Q: A histidine sits among aromatic and aliphatic side chains on a helical face of archaeal proteasome subunit beta. What does an antibody Fv need to grip that face?

The target is: MEEQSKKGTTTVGIKVKEGIVLAADKRASMGYLVSNSNAEKIHFIDESTAMTFAGSVADSQMLLRFLKSQLELYKLKKGKKAGANAITTLLSHFLFSNGHSFSPFMIQFIVGGADEDGFRLFSLDMLGSKMEEDKFTSTGSGSPVAFGVLEEGFKDDMNLSEAQKLAVHAIKAAIKRDMPTGDGIDVIIIDKDGAKKIDKKKIQSLMD

The starting Fv is: VH: QITLKESGPTLVKPTQTLTLTCTFSGFKNEEIYYKDSWIRQPPGKALEWLASIPTYGGKAYNPSLKSRLTVTKDTSKNQVVLTMTNMDPVDTATYYCARAEFFPFGYWGQGTLVTVSS VL: DIQMTQSPSSLSTSVGDRVTITCRASQDIQKFLAWYQQKPGKAPKLLIYDADKLESGVASRFSGSGSGTDFTFTISSLQPEDVATYFCQQMDKFPFTFGQGTKLEIK

Structure prediction before any mutation:
Amino acid sequence: MEEQSKKGTTTVGIKVKEGIVLAADKRASMGYLVSNSNAEKIHFIDESTAMTFAGSVADSQMLLRFLKSQLELYKLKKGKKAGANAITTLLSHFLFSNGHSFSPFMIQFIVGGADEDGFRLFSLDMLGSKMEEDKFTSTGSGSPVAFGVLEEGFKDDMNLSEAQKLAVHAIKAAIKRDMPTGDGIDVIIIDKDGAKKIDKKKIQSLMD
Amino acid sequence: QITLKESGPTLVKPTQTLTLTCTFSGFKNEEIYYKDSWIRQPPGKALEWLASIPTYGGKAYNPSLKSRLTVTKDTSKNQVVLTMTNMDPVDTATYYCARAEFFPFGYWGQGTLVTVSS
Amino acid sequence: DIQMTQSPSSLSTSVGDRVTITCRASQDIQKFLAWYQQKPGKAPKLLIYDADKLESGVASRFSGSGSGTDFTFTISSLQPEDVATYFCQQMDKFPFTFGQGTKLEIK
């Protein structure tokens, strides 16, 4: 599959003191096969953890099924739910052994969550490489444009509201390219109250 | 009680192939994703990871030794087998098997000393 | 390969003393570091994972800290049964590599 023909996917993650913002463009549709998932490229792992996918729907469903089943076993064995570091460690080891079975392009993931060390942002690739990100990251075909916006706009003392605006701006800049990267944007925040999706009216106001 | 036991020859000649078997018993959670590994320790030296085989998915080998190593699994016998070709006196070591369920290696065998002597 | 360098290579101290062992990685391994205890003639035993997380059933006098390239293992009050060799291991990149060990003895 040619690199120029891959889907226009852009995902971003931003970490601030108060929490995490994950954002992605929606899968493009000409009115035919629009996914009705509120977080098609962003999925909740549990009440305080979410991750982005840049790959096929089948690959993402398999990975989510595996991850969720193992996290239940983790809870039984350890007596507590897995935090973000444990989740991403398990994912990293699984991808190292199994990542080559996925779609023909490199699949990259952003995971946002919390554990006893606070709010955590990670990026992973299909080879199982895991990187903790201090500030922000981006994946997908639009990530060079998104990184430019993030680098210019990020400030160490940003609050979560400012981070939401920056994330939306980064995605908006990336989807202005000629090919469809999505007909909208999904945003999830993770704060002390957990992971929650931001509604479309709020997202639209941030795009202004 | 959870047990890992290494078995195989304790003496091999240079150039021979070493085959070691690790037998697992006492594990209850068969659906947990885990990796079984072979790790060796030359006398007085650091531990050296050799190979891993996960519940499912691709095997992994130490790059410096990968042309000499094969790891396989027989789930019906609860066994993991290491094969190491072209043994040399520098390969004299205690060979351990170990299991990592949620990282790192929480279960180890007692090890078996393999001497390579010419 | 990521080299793991431990310091000191051996240590002799008294019961009740605080023991500190360091481990340095040749490149950033984040927090993907484990500590093991190995008594003579026995297999290694996992004590600490993810740099600072205590394994289940391990005494609370053991602890770990650090991230990036510099890591520390501590025994807050040495006990007679703690005589052993202690190893660090990085779990960030294959091949998973171990430190050379620190032999701990009691005076």

A: Every structure and binding outcome here is computed, with nothing measured. H: and L: mark the antibody's heavy and light chains, target residues have no prefix, and each chain is numbered sequentially.

Q: What about leucine in place of H:Lys35, which grazes that histidine, His93?

A: The predicted effect is strongly negative. No reliable pose emerges, and so faint a contact hardly explains why.

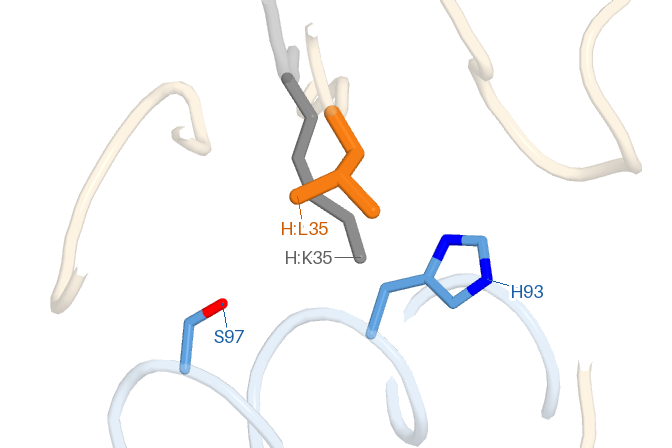
Leucine in place of H:Lys35, with the old side chain gray, the new one orange, and target His93 and Ser97 blue. These views use one predicted model apiece and draw its polar contacts as dashes; the discussion ignores those that don't recur across predictions.

Q: And histidine in place of H:Phe103, which rests on Thr89, Leu90 and His93 from CDR-H3?

A: Predicted affinity falls sharply, leaving the binding mode unresolved. This patch probably prefers a larger, less polar ring.

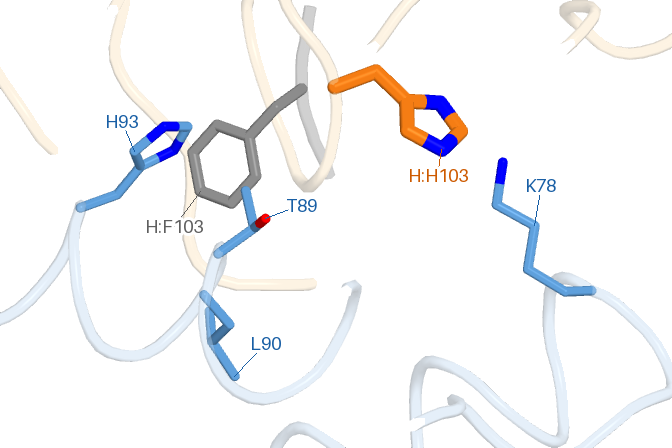
Histidine in place of H:Phe103, with Lys78, Thr89, Leu90 and His93.

Q: Take glutamate in place of H:Tyr56, glycine in place of H:Phe103 and serine in place of L:Phe94. The tyrosine's backbone bonds to Asn98, and L:Phe94 lies against Phe96.

A: This mutant is predicted to impair binding severely and has no dependable pose. Removing aromatic surface is a likely cause, though no swap is isolated.

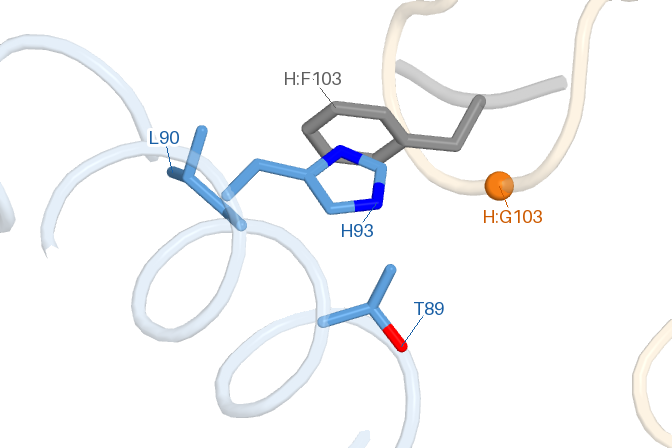
Glycine in place of H:Phe103, with Thr89, Leu90 and His93.

Q: What of leucine alone in place of L:Phe94, the CDR-L3 partner of Phe96?

A: Predicted affinity holds about level, and the swap is not kept. Leucine also meets Phe96, suggesting that a ring is unnecessary.

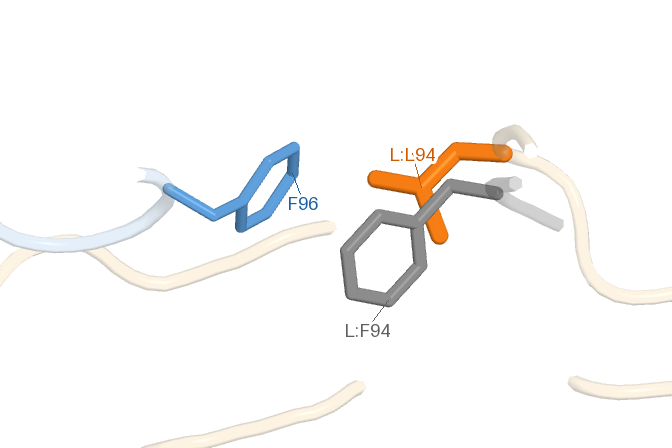
Leucine in place of L:Phe94, with Phe96.

Q: How does arginine fare in place of L:Tyr49, a framework residue without a consistent target contact?

A: Its predicted effect is heavily negative, and the Fv's placement becomes uncertain. The contacts offer no explanation.

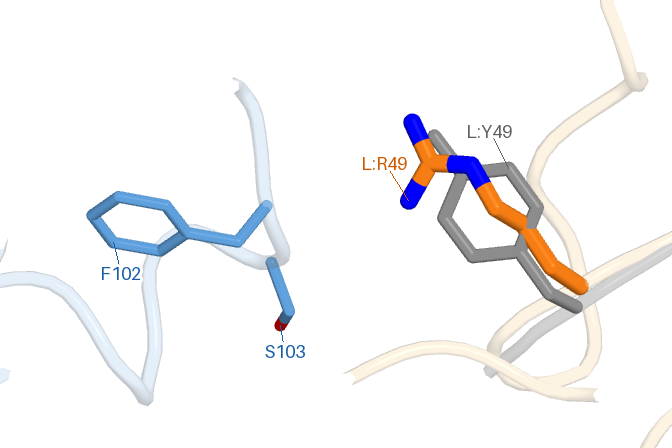
Arginine in place of L:Tyr49, with the old binder overlaid on the new pose and target Phe102 and Ser103 shown.

Q: And histidine in place of H:Glu31, whose backbone bonds to Gln70 from CDR-H1?

A: Predicted affinity falls, with no trustworthy pose. A backbone bond doesn't reveal why the side chain matters.

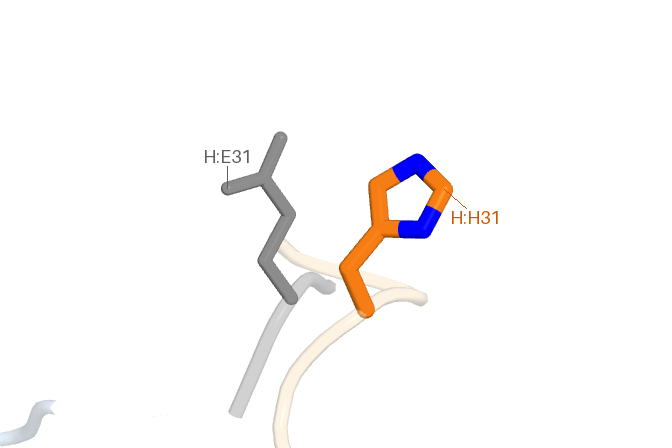
Histidine in place of H:Glu31, with the old binder overlaid on the new pose and no target residue near enough to draw.

Q: Back beside Phe96, what does methionine do in place of L:Phe94?

A: The predicted effect is neutral, so phenylalanine stays. Methionine still covers Phe96, while H:Gly57 loses its backbone bond to Asn98. A sizeable hydrophobic side chain seems sufficient.

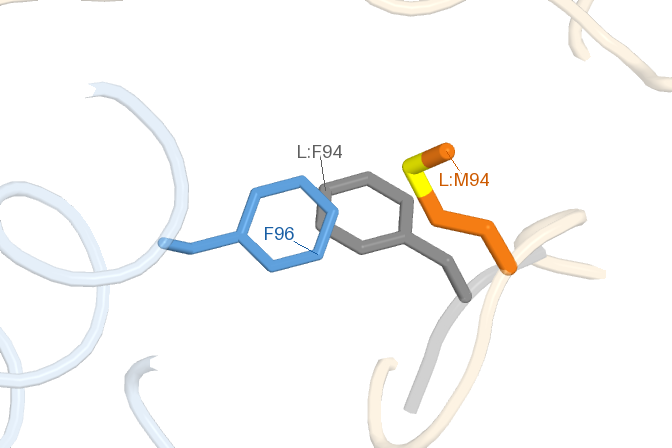
Methionine in place of L:Phe94, with Phe96.

Q: Consider alanine in place of H:Glu31, serine in place of H:Gly58 and leucine in place of L:Phe94. The glycine bonds to Ser97, backbone to backbone.

A: Predicted affinity falls steeply, and no clear pose remains. Since leucine is tolerated alone, suspicion rests on the other swaps or the combination.

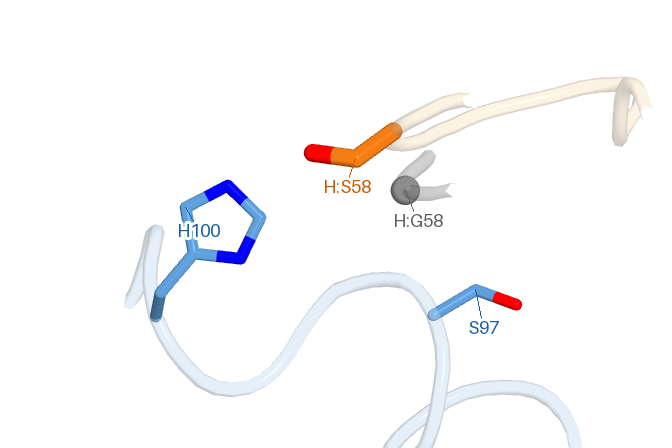
Serine in place of H:Gly58, with Ser97 and His100.

Q: What about aspartate in place of H:Pro54, which leans on Ser97 from CDR-H2?

A: It is predicted to improve binding greatly, and this becomes the working design. H:Asp54 hydrogen-bonds to Asn98, which gives up its bonds to H:Tyr33, H:Tyr56 and H:Gly57. Elsewhere, H:Glu101 settles against Lys77, H:Phe102 against Leu73 and L:Phe32 against Asn85. A short polar partner for the Asn98 amide may let the whole Fv sit better.

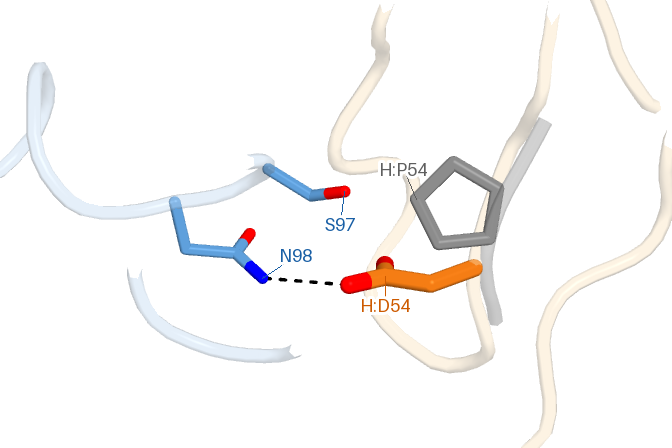
Aspartate in place of H:Pro54, with Ser97 and Asn98.

Q: From there, take histidine in place of H:Asp54, tyrosine in place of H:Gly58 and glutamine in place of L:Phe32. The aspartate holds Asn98, the glycine skims Ser97 and Asn98, and the phenylalanine covers Asn85.

A: The predicted effect is strongly negative, without a credible pose. Bulky rings may crowd CDR-H2, but the light-chain swap could also contribute.

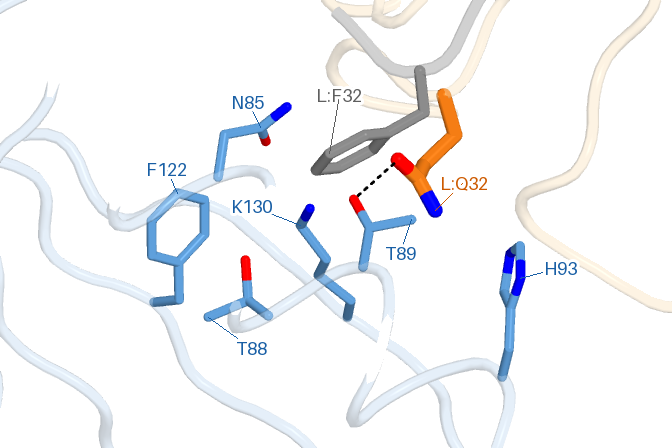
Glutamine in place of L:Phe32, with target residues including Asn85, Thr89 and Lys130.

Q: And threonine in place of L:Lys53, in CDR-L2, now salt-bridged to Glu116?

A: Predicted affinity rises, and threonine joins the working design. It makes no lasting target contact, and the bridge from L:Lys31 to Asp117 also disappears, so the contacts leave this gain unexplained.

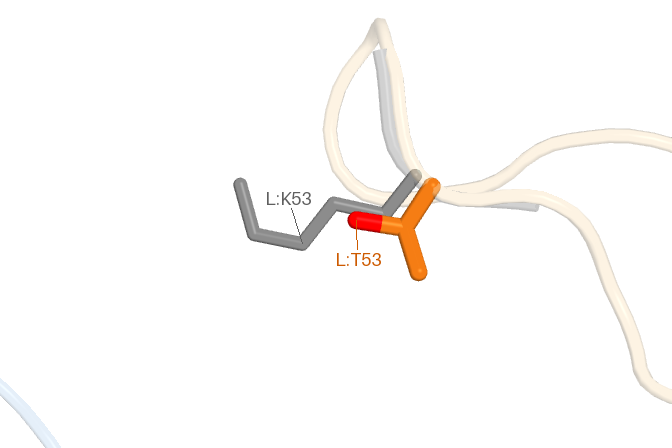
Threonine in place of L:Lys53, with the old binder overlaid on the new pose and no target residue within drawing range.

Q: What happens with asparagine in place of H:Asp54, the partner of Asn98?

A: Predicted binding is essentially unchanged, and aspartate stays. Asparagine keeps the bond, so hydrogen bonding probably matters more than charge. H:Tyr33 and H:Tyr56 gain hydrogen bonds, while H:Lys35 and CDR-H3 lose some packing.

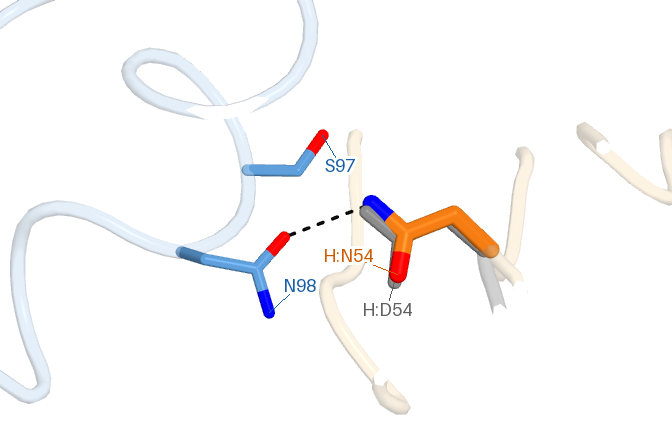
Asparagine in place of H:Asp54, with Ser97 and Asn98.

Q: Suppose threonine goes in place of both H:Gly58 and H:Lys59, and tryptophan in place of L:Phe94. The glycine's backbone bonds to Asn98, the lysine brushes Ser97, and the phenylalanine contacts His93 and Phe96.

A: Together they are predicted to impair binding greatly. H:Thr58 meets Ser97 and bonds to Asn98, H:Thr59 has no regular partner, and L:Trp94 retains only Phe96. H:Glu101 and H:Phe102 lose their packing against Lys77, so added bulk may disturb the fit farther away.

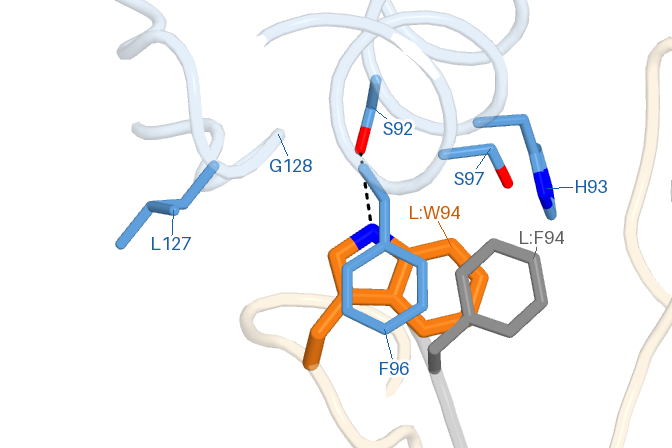
Tryptophan in place of L:Phe94, with target residues including His93, Phe96 and Ser97.

Q: How about leucine in place of H:Lys35, proline in place of L:Met91 and arginine in place of L:Lys93? Both H:Lys35 and the methionine's backbone now bond to His93, while L:Lys93 grazes Lys130.

A: Predicted affinity hardly moves, so the working design stands. Leucine lies against His93, proline preserves the backbone bond, and arginine skims His93 and Lys130. Lys78 gains bonds to L:Asp50 and the H:Phe102 backbone. The same leucine is costly in the starting design, so its effect apparently depends on the surrounding sequence.

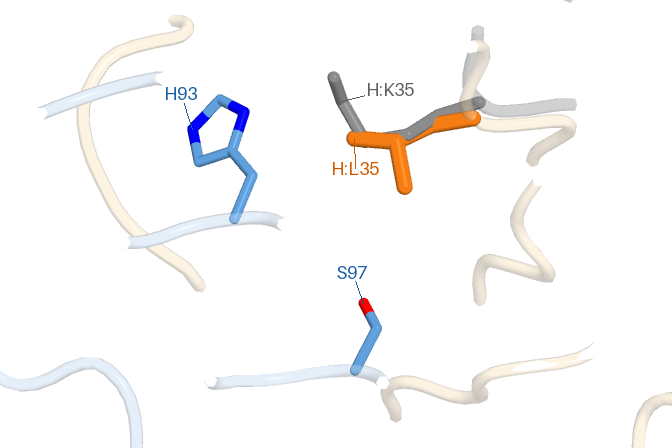
Leucine in place of H:Lys35, with His93 and Ser97.

Q: Take serine in place of H:Glu31, isoleucine in place of H:Phe102 and glutamine in place of L:Met91. The ring spans Leu73, Tyr74, Lys77 and Leu90, and the others make backbone bonds to Gln70 and His93, respectively.

A: Predicted affinity falls a long way. The pose shifts and both backbone bonds vanish. Isoleucine meets Tyr74, Ala86, Thr89 and Leu90, while H:Phe103 loses the latter two. A displaced CDR-H3 may be responsible, though no single swap can be blamed.

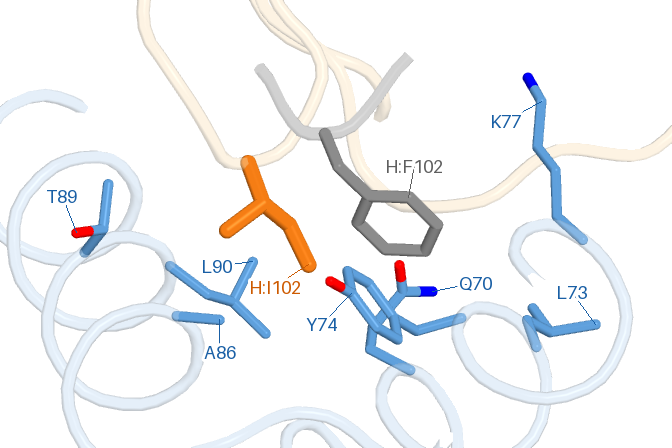
Isoleucine in place of H:Phe102, with target residues including Tyr74, Ala86, Thr89 and Leu90.

Q: What of glutamine in place of H:Glu31, glutamate in place of H:Tyr33 and tryptophan in place of H:Pro104? The first two bond to Gln70 by their backbones, the tyrosine also covers Phe66, Leu90 and Phe94, and the proline just reaches Lys78.

A: The predicted effect is negative. Both backbone bonds survive and tryptophan only brushes Lys78, but H:Glu33 misses Leu90 and Phe94. Charge plausibly suits that oily patch poorly, although the other swaps may share the cost.

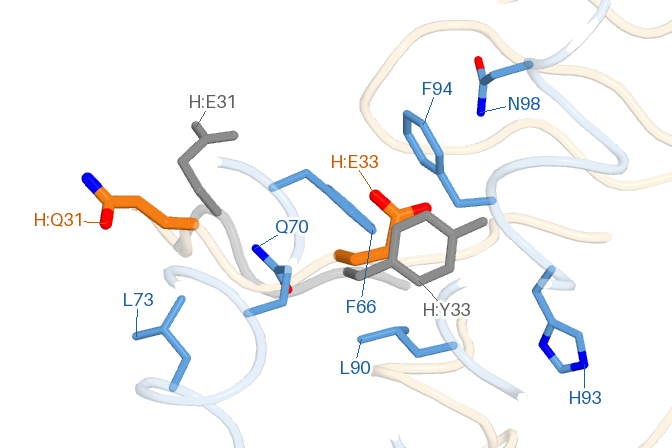
Glutamate in place of H:Tyr33 and glutamine in place of H:Glu31, with target residues including Phe66, Gln70, Leu90 and Phe94.

Q: And histidine in place of H:Tyr34, threonine in place of H:Lys59 and aspartate in place of L:Gln30? The tyrosine has no stable contact, the lysine brushes Ser97, and the glutamine bonds to Arg120 from CDR-L1.

A: This mutant is predicted to improve binding, and all three swaps are kept. L:Asp30 forms a salt bridge with Arg120 and a hydrogen bond with Asn85, while H:His34 has no steady partner and H:Thr59 skims Phe96 and Ser97. The bridge may outweigh like charges near each other, L:Asp30 by Asp117 and L:Lys93 by Lys130, but its contribution isn't isolated.

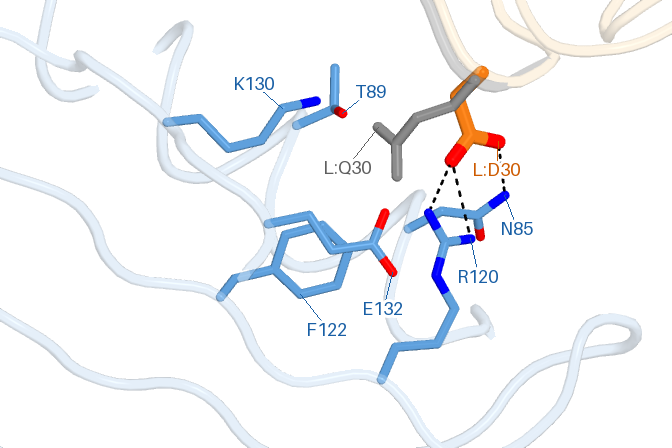
Aspartate in place of L:Gln30, with target residues including Asn85, Arg120 and Lys130.

Q: Which design comes out best overall?

A: That one, with predicted binding far above the start. It carries H:His34, H:Asp54, H:Thr59, L:Asp30 and L:Thr53.

Its sequence is: VH: QITLKESGPTLVKPTQTLTLTCTFSGFKNEEIYHKDSWIRQPPGKALEWLASIDTYGGTAYNPSLKSRLTVTKDTSKNQVVLTMTNMDPVDTATYYCARAEFFPFGYWGQGTLVTVSS VL: DIQMTQSPSSLSTSVGDRVTITCRASQDIDKFLAWYQQKPGKAPKLLIYDADTLESGVASRFSGSGSGTDFTFTISSLQPEDVATYFCQQMDKFPFTFGQGTKLEIK

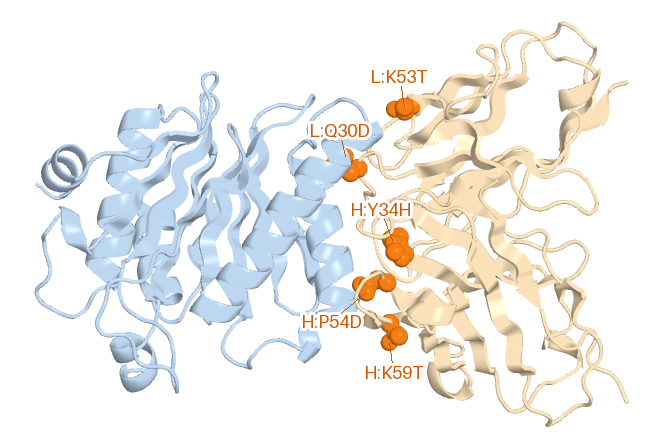
The final complex, with the target pale blue, the binder pale orange and side chains that differ from the start as orange spheres.

Q: So what does this target want from a binder?

A: The predictions favor aromatic side chains across its helices: H:Tyr33 over Phe66 and Phe94, H:Phe102 over Leu73 and Tyr74, and H:Phe103 over Thr89, Leu90 and His93. Of these, only H:Phe103 is varied alone. Against Phe96, leucine or methionine serves about as well as L:Phe94.

Around that core, they favor a short hydrogen-bonding residue facing Asn98, either H:Asp54 or asparagine, and threonine over lysine at L:53. The acids H:Glu101 and L:Asp30 pair with Lys77 and Arg120.

They disfavor histidine in place of H:Phe103 or H:Glu31, and arginine in place of L:Tyr49. More tentatively, they argue against stripping the other core rings, enlarging H:Gly58 or replacing H:Lys35 on its own.